Student: What is this target? I have it down as a bacterial acylphosphatase, possibly a single domain of a longer protein, with a 67-residue minibinder to go against it.
Target sequence: MTRKAVLARVSGRVQGVGFRYFTLQSAQKLGVTGYVRNLPDGSVEAFIQGEAGSVEACLVALGRGPSFSHVDRVEITEADIAEDHPTFRIR
Starting binder: MTRRELREFLRAARKALREKRFSESLFFLALKARGEKGLSPEVRRVISRYIDAFEEAMARRLARRRQ

This is the structural model for those sequences.
Amino acid sequence: MTRKAVLARVSGRVQGVGFRYFTLQSAQKLGVTGYVRNLPDGSVEAFIQGEAGSVEACLVALGRGPSFSHVDRVEITEADIAEDHPTFRIR
Amino acid sequence: MTRRELREFLRAARKALREKRFSESLFFLALKARGEKGLSPEVRRVISRYIDAFEEAMARRLARRRQ
Repeated sequence: MTRKAVLARVSGRVQGVGFRYFTLQSAQKLGVTGYVRNLPDGSVEAFIQGEAGSVEACLVALGRGPSFSHVDRVEITEADIAEDHPTFRIR
Repeated sequence: MTRRELREFLRAARKALREKRFSESLFFLALKARGEKGLSPEVRRVISRYIDAFEEAMARRLARRRQ
């Protein structure tokens, strides 16, 4: 079982549409940890870590987004596991 | 949602934004309202503000609980 961590930057109409709540619900269902936050430039940043298959499923969900969002791009960077994230949180 | 329901939602959302008191039930109504066609830019802004403010309130509640 392989664990991984990624940092995703999601661009588009992704603020003011419940994206952070959607991400939190998806992460909890999939058992991944990390955080999601709005960035000043209008994008959403998500740090996601856990079992590799669960992280990938979470990234697919982010690419789809909640109803009435529009995801233009998801920029993914590999990251190191961060032990200071025992749960998933909105920041 | 009907036009009357939208008007009632907007009244409640504006009140919540002024008073800084947010609810999950109104959050889900805001998401439903976000999908309505023909909304003015001002109305869309109120809806989006409520949605963001609810999410910020969630973040603050969790931070306070974790010391």

Tutor: Acylphosphatases are small enzymes that cleave acyl phosphates. The site here combines a helix carrying the target's Phe19, Arg20, Tyr21 and Leu24 with the loop from Gln15 to Gly18. Around them sit Arg13, Asn38, Phe68 and the stretch from Phe88 to Ile90. So it offers an exposed aromatic ring, some greasy surface, a glycine-rich loop and several positive charges.

Student: And how does the starting binder sit on it?

Tutor: With its second and third helices. On helix 2, the binder's Phe27 and Phe28 lie against the target's Tyr21, and Glu24 hydrogen-bonds to it. On helix 3, Ser48 and Asp52 meet the Gly16 loop, while Asp52, Glu55 and Glu56 all form salt bridges with Arg20. Keep in mind that nothing here was tested at the bench: the structures and the effects on binding are all a model's predictions.

Student: First mutant, then: L31T/E55W, both changes facing the target. In terms of binding, is it predicted to be an improvement or a regression over the parent sequence?

Tutor: A regression, and a large one by the model's estimate, so the parent sequence stays. Leu31 on helix 2 only grazes the target's Val17, Gly18 and Phe68. Glu55 on helix 3 does much more: it pairs with Arg20 and hydrogen-bonds to the backbone of Arg20 and Tyr21. The mutant's placement is too uncertain to read new contacts. Tryptophan has no negative charge to offer Arg20, which probably hurts, but the two changes aren't separated.

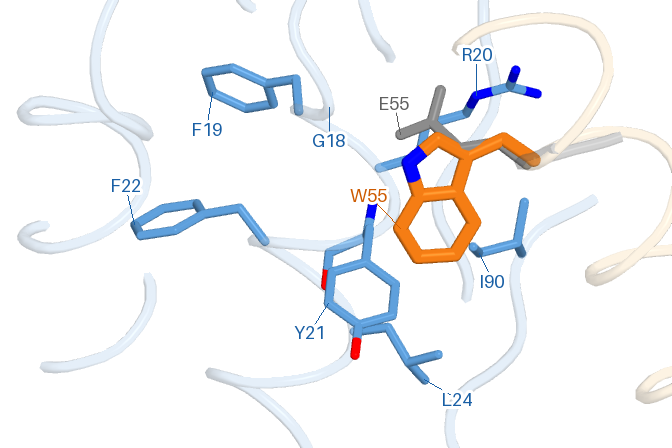
E55W, with the old side chain in gray, the new one in orange and the target's residues in blue, including Arg20 and Tyr21; the variant is laid onto the earlier design's pose. In every panel, a dashed line is a polar contact in that particular model; a bond that most other predictions lack is treated as absent in the text.

Student: Quick one: does S48D/R66A make the binder bind better, according to the model?

Tutor: No, it is predicted to bind far worse, and the parent sequence is kept. Ser48, on helix 3, hydrogen-bonds to the backbone of the target's Gly16 and sits snugly against it. Arg66, near the end of the same helix, lies along Arg89, another positive charge. Again the model can't settle on a placement, so the contacts don't say which change does the damage.

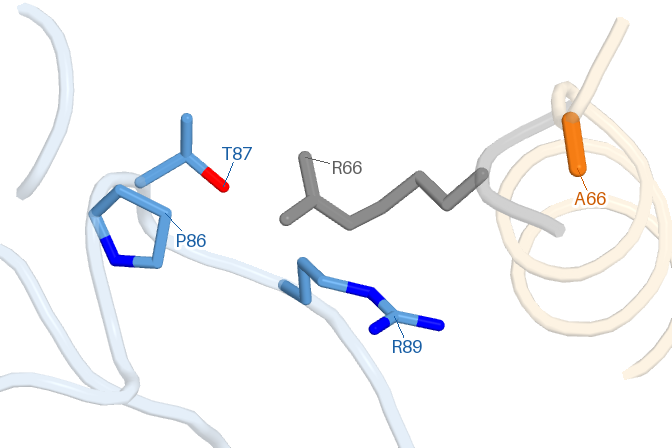
R66A beside the target's Pro86, Thr87 and Arg89, with the variant laid onto the earlier design's pose.

Student: Now a single change on helix 3, E56L. Is the binder expected to get stickier to the target?

Tutor: Much less sticky, by prediction, so we stay with the parent sequence. Glu56 forms a salt bridge with the target's Arg20, and Leu56 finds no lasting partner. The binder also shifts: Phe28 leaves Tyr21 and Ser48 leaves Gly16, while Phe27, Leu31 and Arg34 settle around Gly18 and Val17. The likely reason is that leucine, being uncharged, can't answer Arg20.

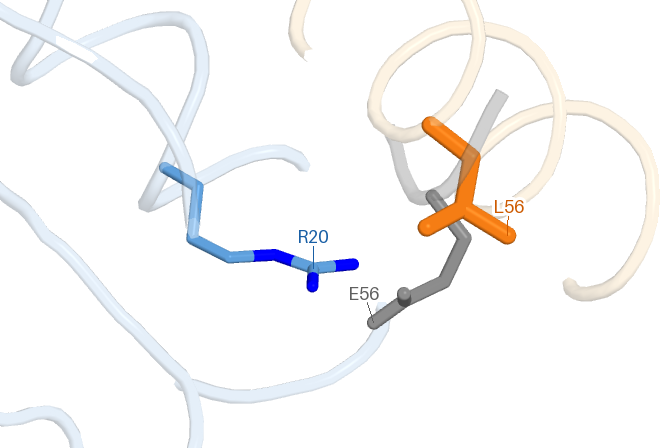
E56L beside the target's Arg20.

Student: True or false: F27L/G35A, both on helix 2, strengthens predicted binding.

Tutor: False; binding is predicted to get much weaker, and the parent sequence doesn't change. Leu27 still lies against the target's Tyr21, as Phe27 did, and Ala35 now rests on Phe68, which Gly35 only brushed. Yet Ser48 and Asp52 lose their hold on Gly16. One plausible factor is that leucine lacks the aromatic ring that phenylalanine sets against Tyr21, though G35A could share the blame.

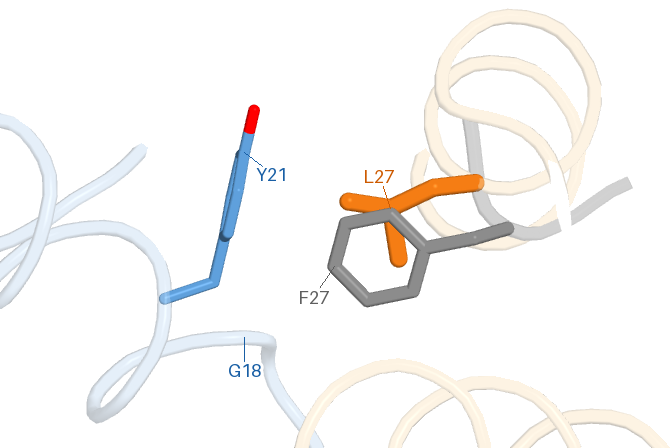
F27L beside the target's Gly18 and Tyr21.

Student: What is the net predicted effect of altering the same two positions differently, as F27G/G35M?

Tutor: A large net loss in predicted binding, so nothing is carried forward. Glycine has no side chain to replace the phenylalanine against the target's Tyr21, which is probably part of the problem. Met35 puts a bulky chain where glycine had passed close to Phe68. The model gives no trustworthy placement for this mutant, so the share of each change is unknown.

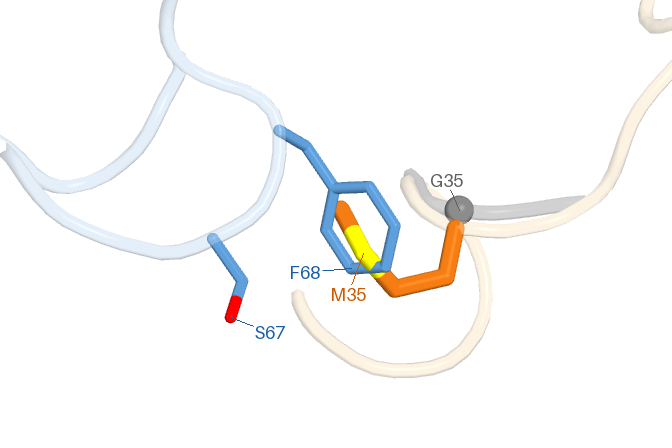
G35M near the target's Ser67 and Phe68, with the variant laid onto the earlier design's pose.

Student: Hypothetically, would A63M, toward the end of helix 3, make the binder worse or better?

Tutor: Neither, as far as the model can tell; predicted binding is about the same, and the parent sequence stays. Ala63 only skims the target's Arg89, and Met63 makes no steady contact at all. The neighbouring Arg66 stops resting on Arg89. Little was held here, so it is reasonable that little changes.

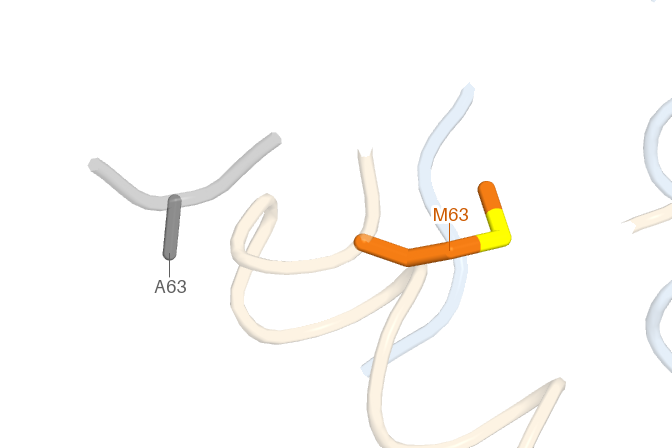
A63M, with the old binder laid onto the new pose and no target residue close enough to be drawn.

Student: Next is F54Q, on helix 3. Improvement or regression in predicted binding?

Tutor: A regression, a clear one in the predictions, and the parent sequence is retained. Phe54 lies against the target's Tyr21; Gln54 finds no steady partner, and Glu24 loses its hydrogen bond to that same tyrosine. Presumably a polar amide is a poor substitute for an aromatic ring beside Tyr21.

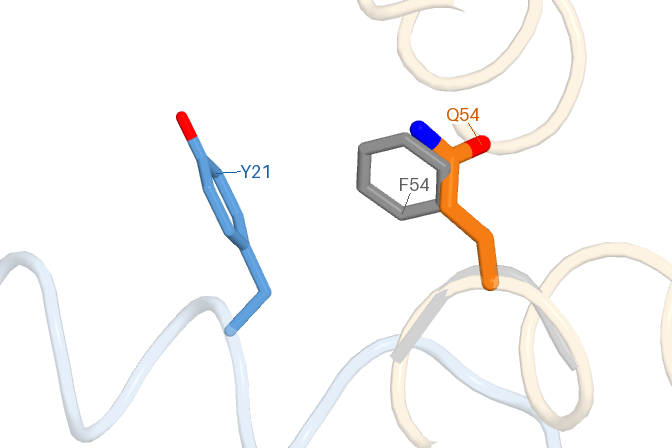
F54Q beside the target's Tyr21.

Student: Does F28A/S48K help the binder bind, on paper? That's one change on each helix.

Tutor: No, predicted binding stays about the same, so the parent sequence holds its place. That is surprising, because much is lost. Ala28 no longer reaches the target's Tyr21, Lys48 merely brushes Gly16, and Asp52 gives up its hydrogen bonds to Gly16 and Arg20. In partial return, Arg66 rests on Pro86, and Arg34 is no longer crowded against the like-charged Arg13. The contacts don't really explain so even a result.

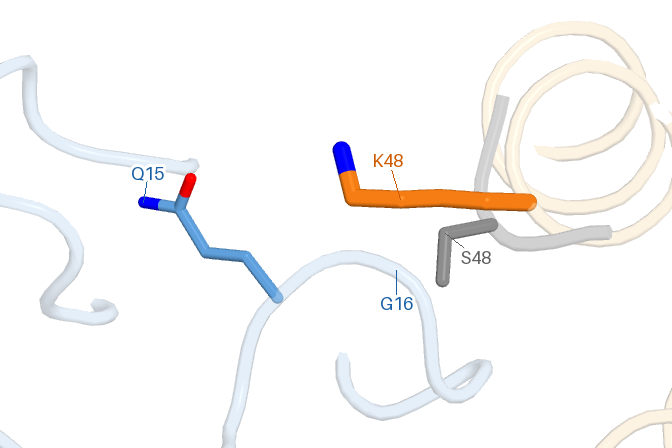
S48K beside the target's Gln15 and Gly16.

Student: Would E56R/R66Q, two changes on helix 3, make a stickier binder?

Tutor: Far less sticky, the model predicts, and the parent sequence remains. Glu56's salt bridge with the target's Arg20 disappears, and Arg56 has no steady contact. Gln66 does gain a hydrogen bond to Thr87, and Leu62 reaches Leu24, but Phe28 and Ser48 let go of Tyr21 and Gly16. Putting a positive charge near Arg20 likely invites repulsion, though R66Q isn't tested separately.

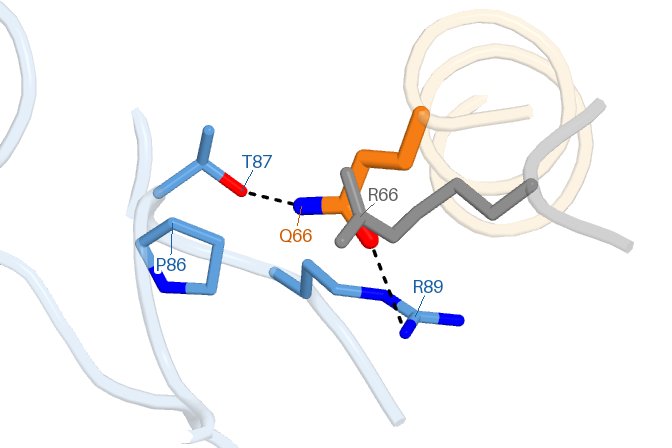
R66Q beside the target's Pro86, Thr87 and Arg89.

Student: True or false: A59G, in the middle of helix 3's contact face, strengthens predicted binding.

Tutor: True, binding is predicted to improve, and A59G becomes part of the parent sequence from here on. Ala59 rests on the target's Ile90 and Arg91, while Gly59 hardly touches Ile90. Other contacts appear: Met58 and Leu62 now reach Leu24, and Glu55 hydrogen-bonds to the backbone of Phe19. Arg66 drops its packing on Arg89. Perhaps the smaller residue lets its neighbours sit closer.

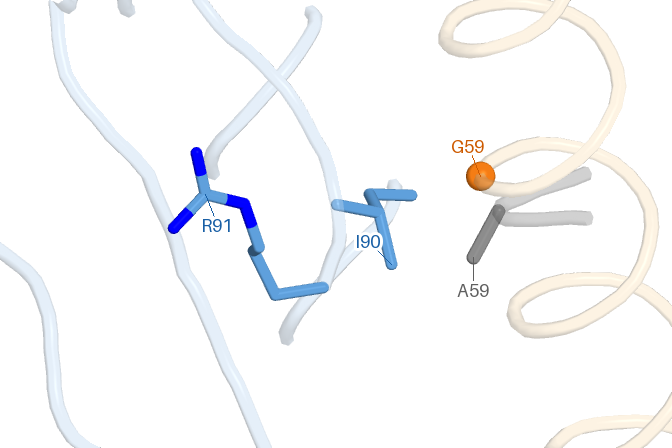
A59G beside the target's Ile90 and Arg91.

Student: On that new parent sequence, what is the net predicted effect of E56L/A63E?

Tutor: A net loss in predicted binding, so the A59G design stays the parent sequence. Leu56 just grazes the target's Arg20, Ile90 and Arg91 where Glu56 had a salt bridge, and Glu63 has no steady contact. Leu31 gains packing on Val17 and Phe68, but Phe28 leaves Tyr21. Losing the charge opposite Arg20 fits the result, as it did for E56L alone, although A63E may contribute.

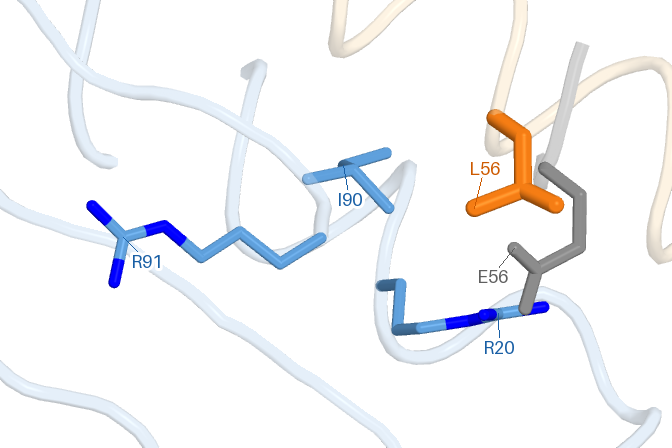
E56L beside the target's Arg20, Ile90 and Arg91.

Student: Hypothetically, would K32E, a charge reversal on helix 2, leave the binder worse at holding the target, or better?

Tutor: Neither; the model puts it about level, and the parent sequence is unchanged. Neither Lys32 nor Glu32 has a steady contact with the target. A side chain that doesn't take part in the interface would be expected to matter little.

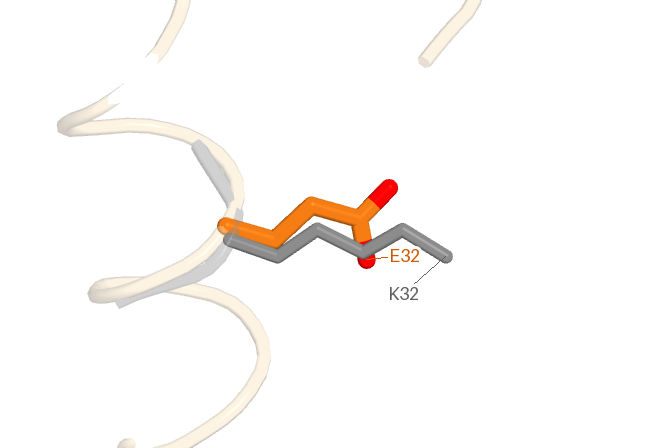
K32E, with no target residue close enough to be drawn.

Student: Here's F27L again, this time by itself on the A59G parent sequence. Improvement or regression, as predicted?

Tutor: A regression, plain though not drastic in the predictions, so Phe27 stays. Both side chains lie against the target's Tyr21, so the list of contacts alone doesn't explain the drop. The likely difference is aromatic character: leucine is greasy too, but it has no ring to set against the tyrosine's.

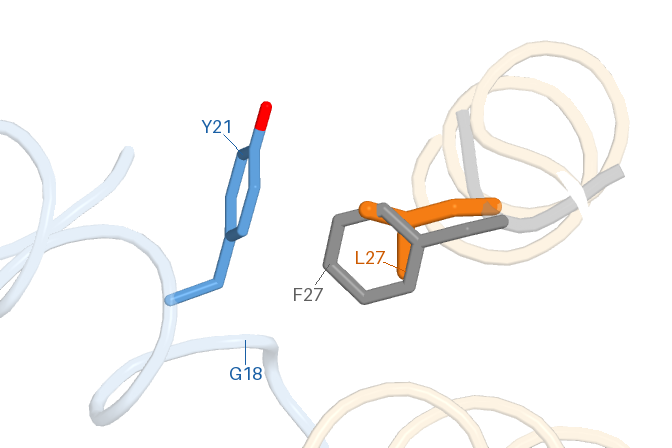
F27L on the later parent sequence, beside the target's Gly18 and Tyr21.

Student: Does D52T, on helix 3, improve binding in the model's view?

Tutor: No, predicted binding is about the same, and the parent sequence keeps Asp52. That residue has a salt bridge with the target's Arg20 and hydrogen bonds to Gly16 and Arg20, whereas Thr52 scarcely touches either. Glu55 and Glu56 also carry negative charge to Arg20, which may be why this loss is tolerated.

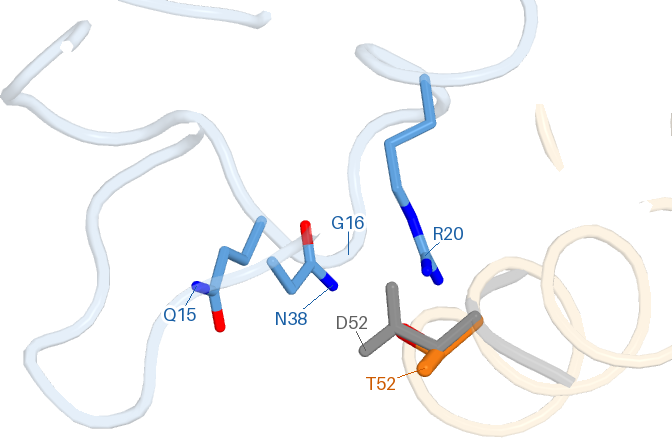
D52T beside the target's Gln15, Gly16, Arg20 and Asn38.

Student: Then E56D/R66H, both on helix 3. Is this mutant predicted to be stickier?

Tutor: Yes, stickier by prediction, and both changes are carried into the parent sequence. Asp56 keeps the salt bridge with the target's Arg20. His66 brushes Arg89, much as Arg66 did. Elsewhere, Glu55 now packs against Tyr21, while Asp52 loses its salt bridge and Phe54 its place on Tyr21. Histidine usually carries less positive charge than arginine, which may suit a spot near Arg89, but the two changes can't be credited separately.

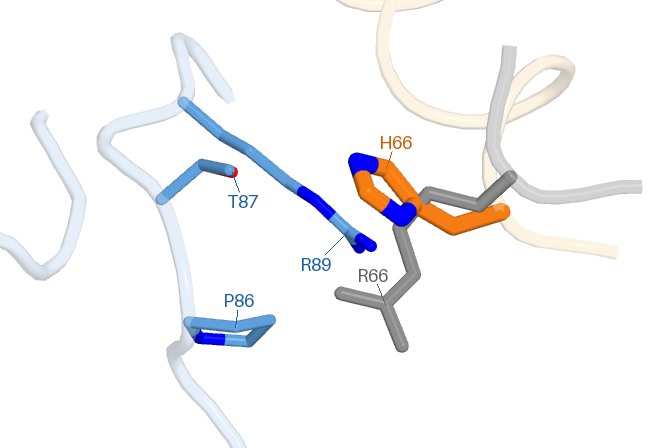
R66H beside the target's Pro86, Thr87 and Arg89.

Student: True or false: L62A, further along helix 3, strengthens predicted binding over that parent sequence.

Tutor: False; predicted binding is essentially unchanged, and Leu62 stays. Leu62 lies against the target's Leu24, while Ala62 is too small to keep that contact and only skims Arg89. The model seems to count this greasy contact as a minor one.

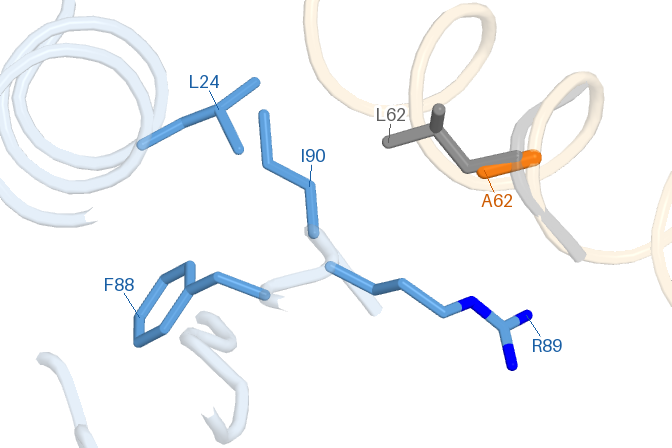
L62A near the target's Leu24, Phe88, Arg89 and Ile90.

Student: So which design comes out on top?

Tutor: The one carrying A59G, E56D and R66H. It is predicted to bind far better than the starting design, and the model is confident about its interface, but whether it really binds is unknown.
Final binder: MTRRELREFLRAARKALREKRFSESLFFLALKARGEKGLSPEVRRVISRYIDAFEDAMGRRLARRHQ

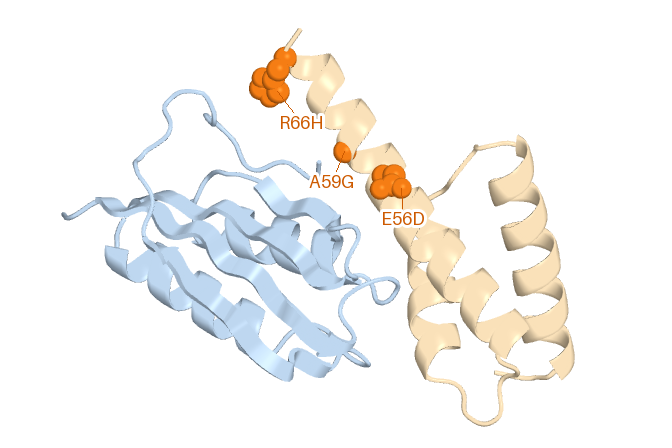
The whole final complex, with the target in pale blue, the binder in pale orange and the side chains that differ from the start as orange spheres.

Student: What does this target want from a binder, then?

Tutor: First, the predictions favor an acid at binder position 56, facing the target's Arg20. Leucine there is predicted to hurt on its own, and the mutants with leucine or arginine alongside another change also fall. Aspartate keeps the salt bridge in a mutant that gains. Glu55 makes the richest set of contacts with Arg20 and Tyr21, so keeping it is sensible, though its only replacement came paired with L31T. Asp52 looks replaceable.

Student: And around the target's Tyr21?

Tutor: Aromatic side chains. Phe27 is favored over leucine even though both touch the tyrosine, and Phe54 over glutamine. Phe28 seems less critical, since alanine there, together with S48K, leaves predicted binding level. At position 59, facing Ile90 and Arg91, glycine is favored over alanine.

Student: What should I avoid?

Tutor: Removing the acid at 56, or putting a positive charge there, and trading the rings at 27 and 54 for something non-aromatic or polar. Be careful beside Gly16: lysine at 48 is tolerated alongside F28A, while aspartate appears only in a mutant that fails badly with R66A. Near Arg89, histidine at 66 is promising but never isolated. Positions 32, 62 and 63 look forgiving for the single changes tried, so they matter less than the acid and the rings.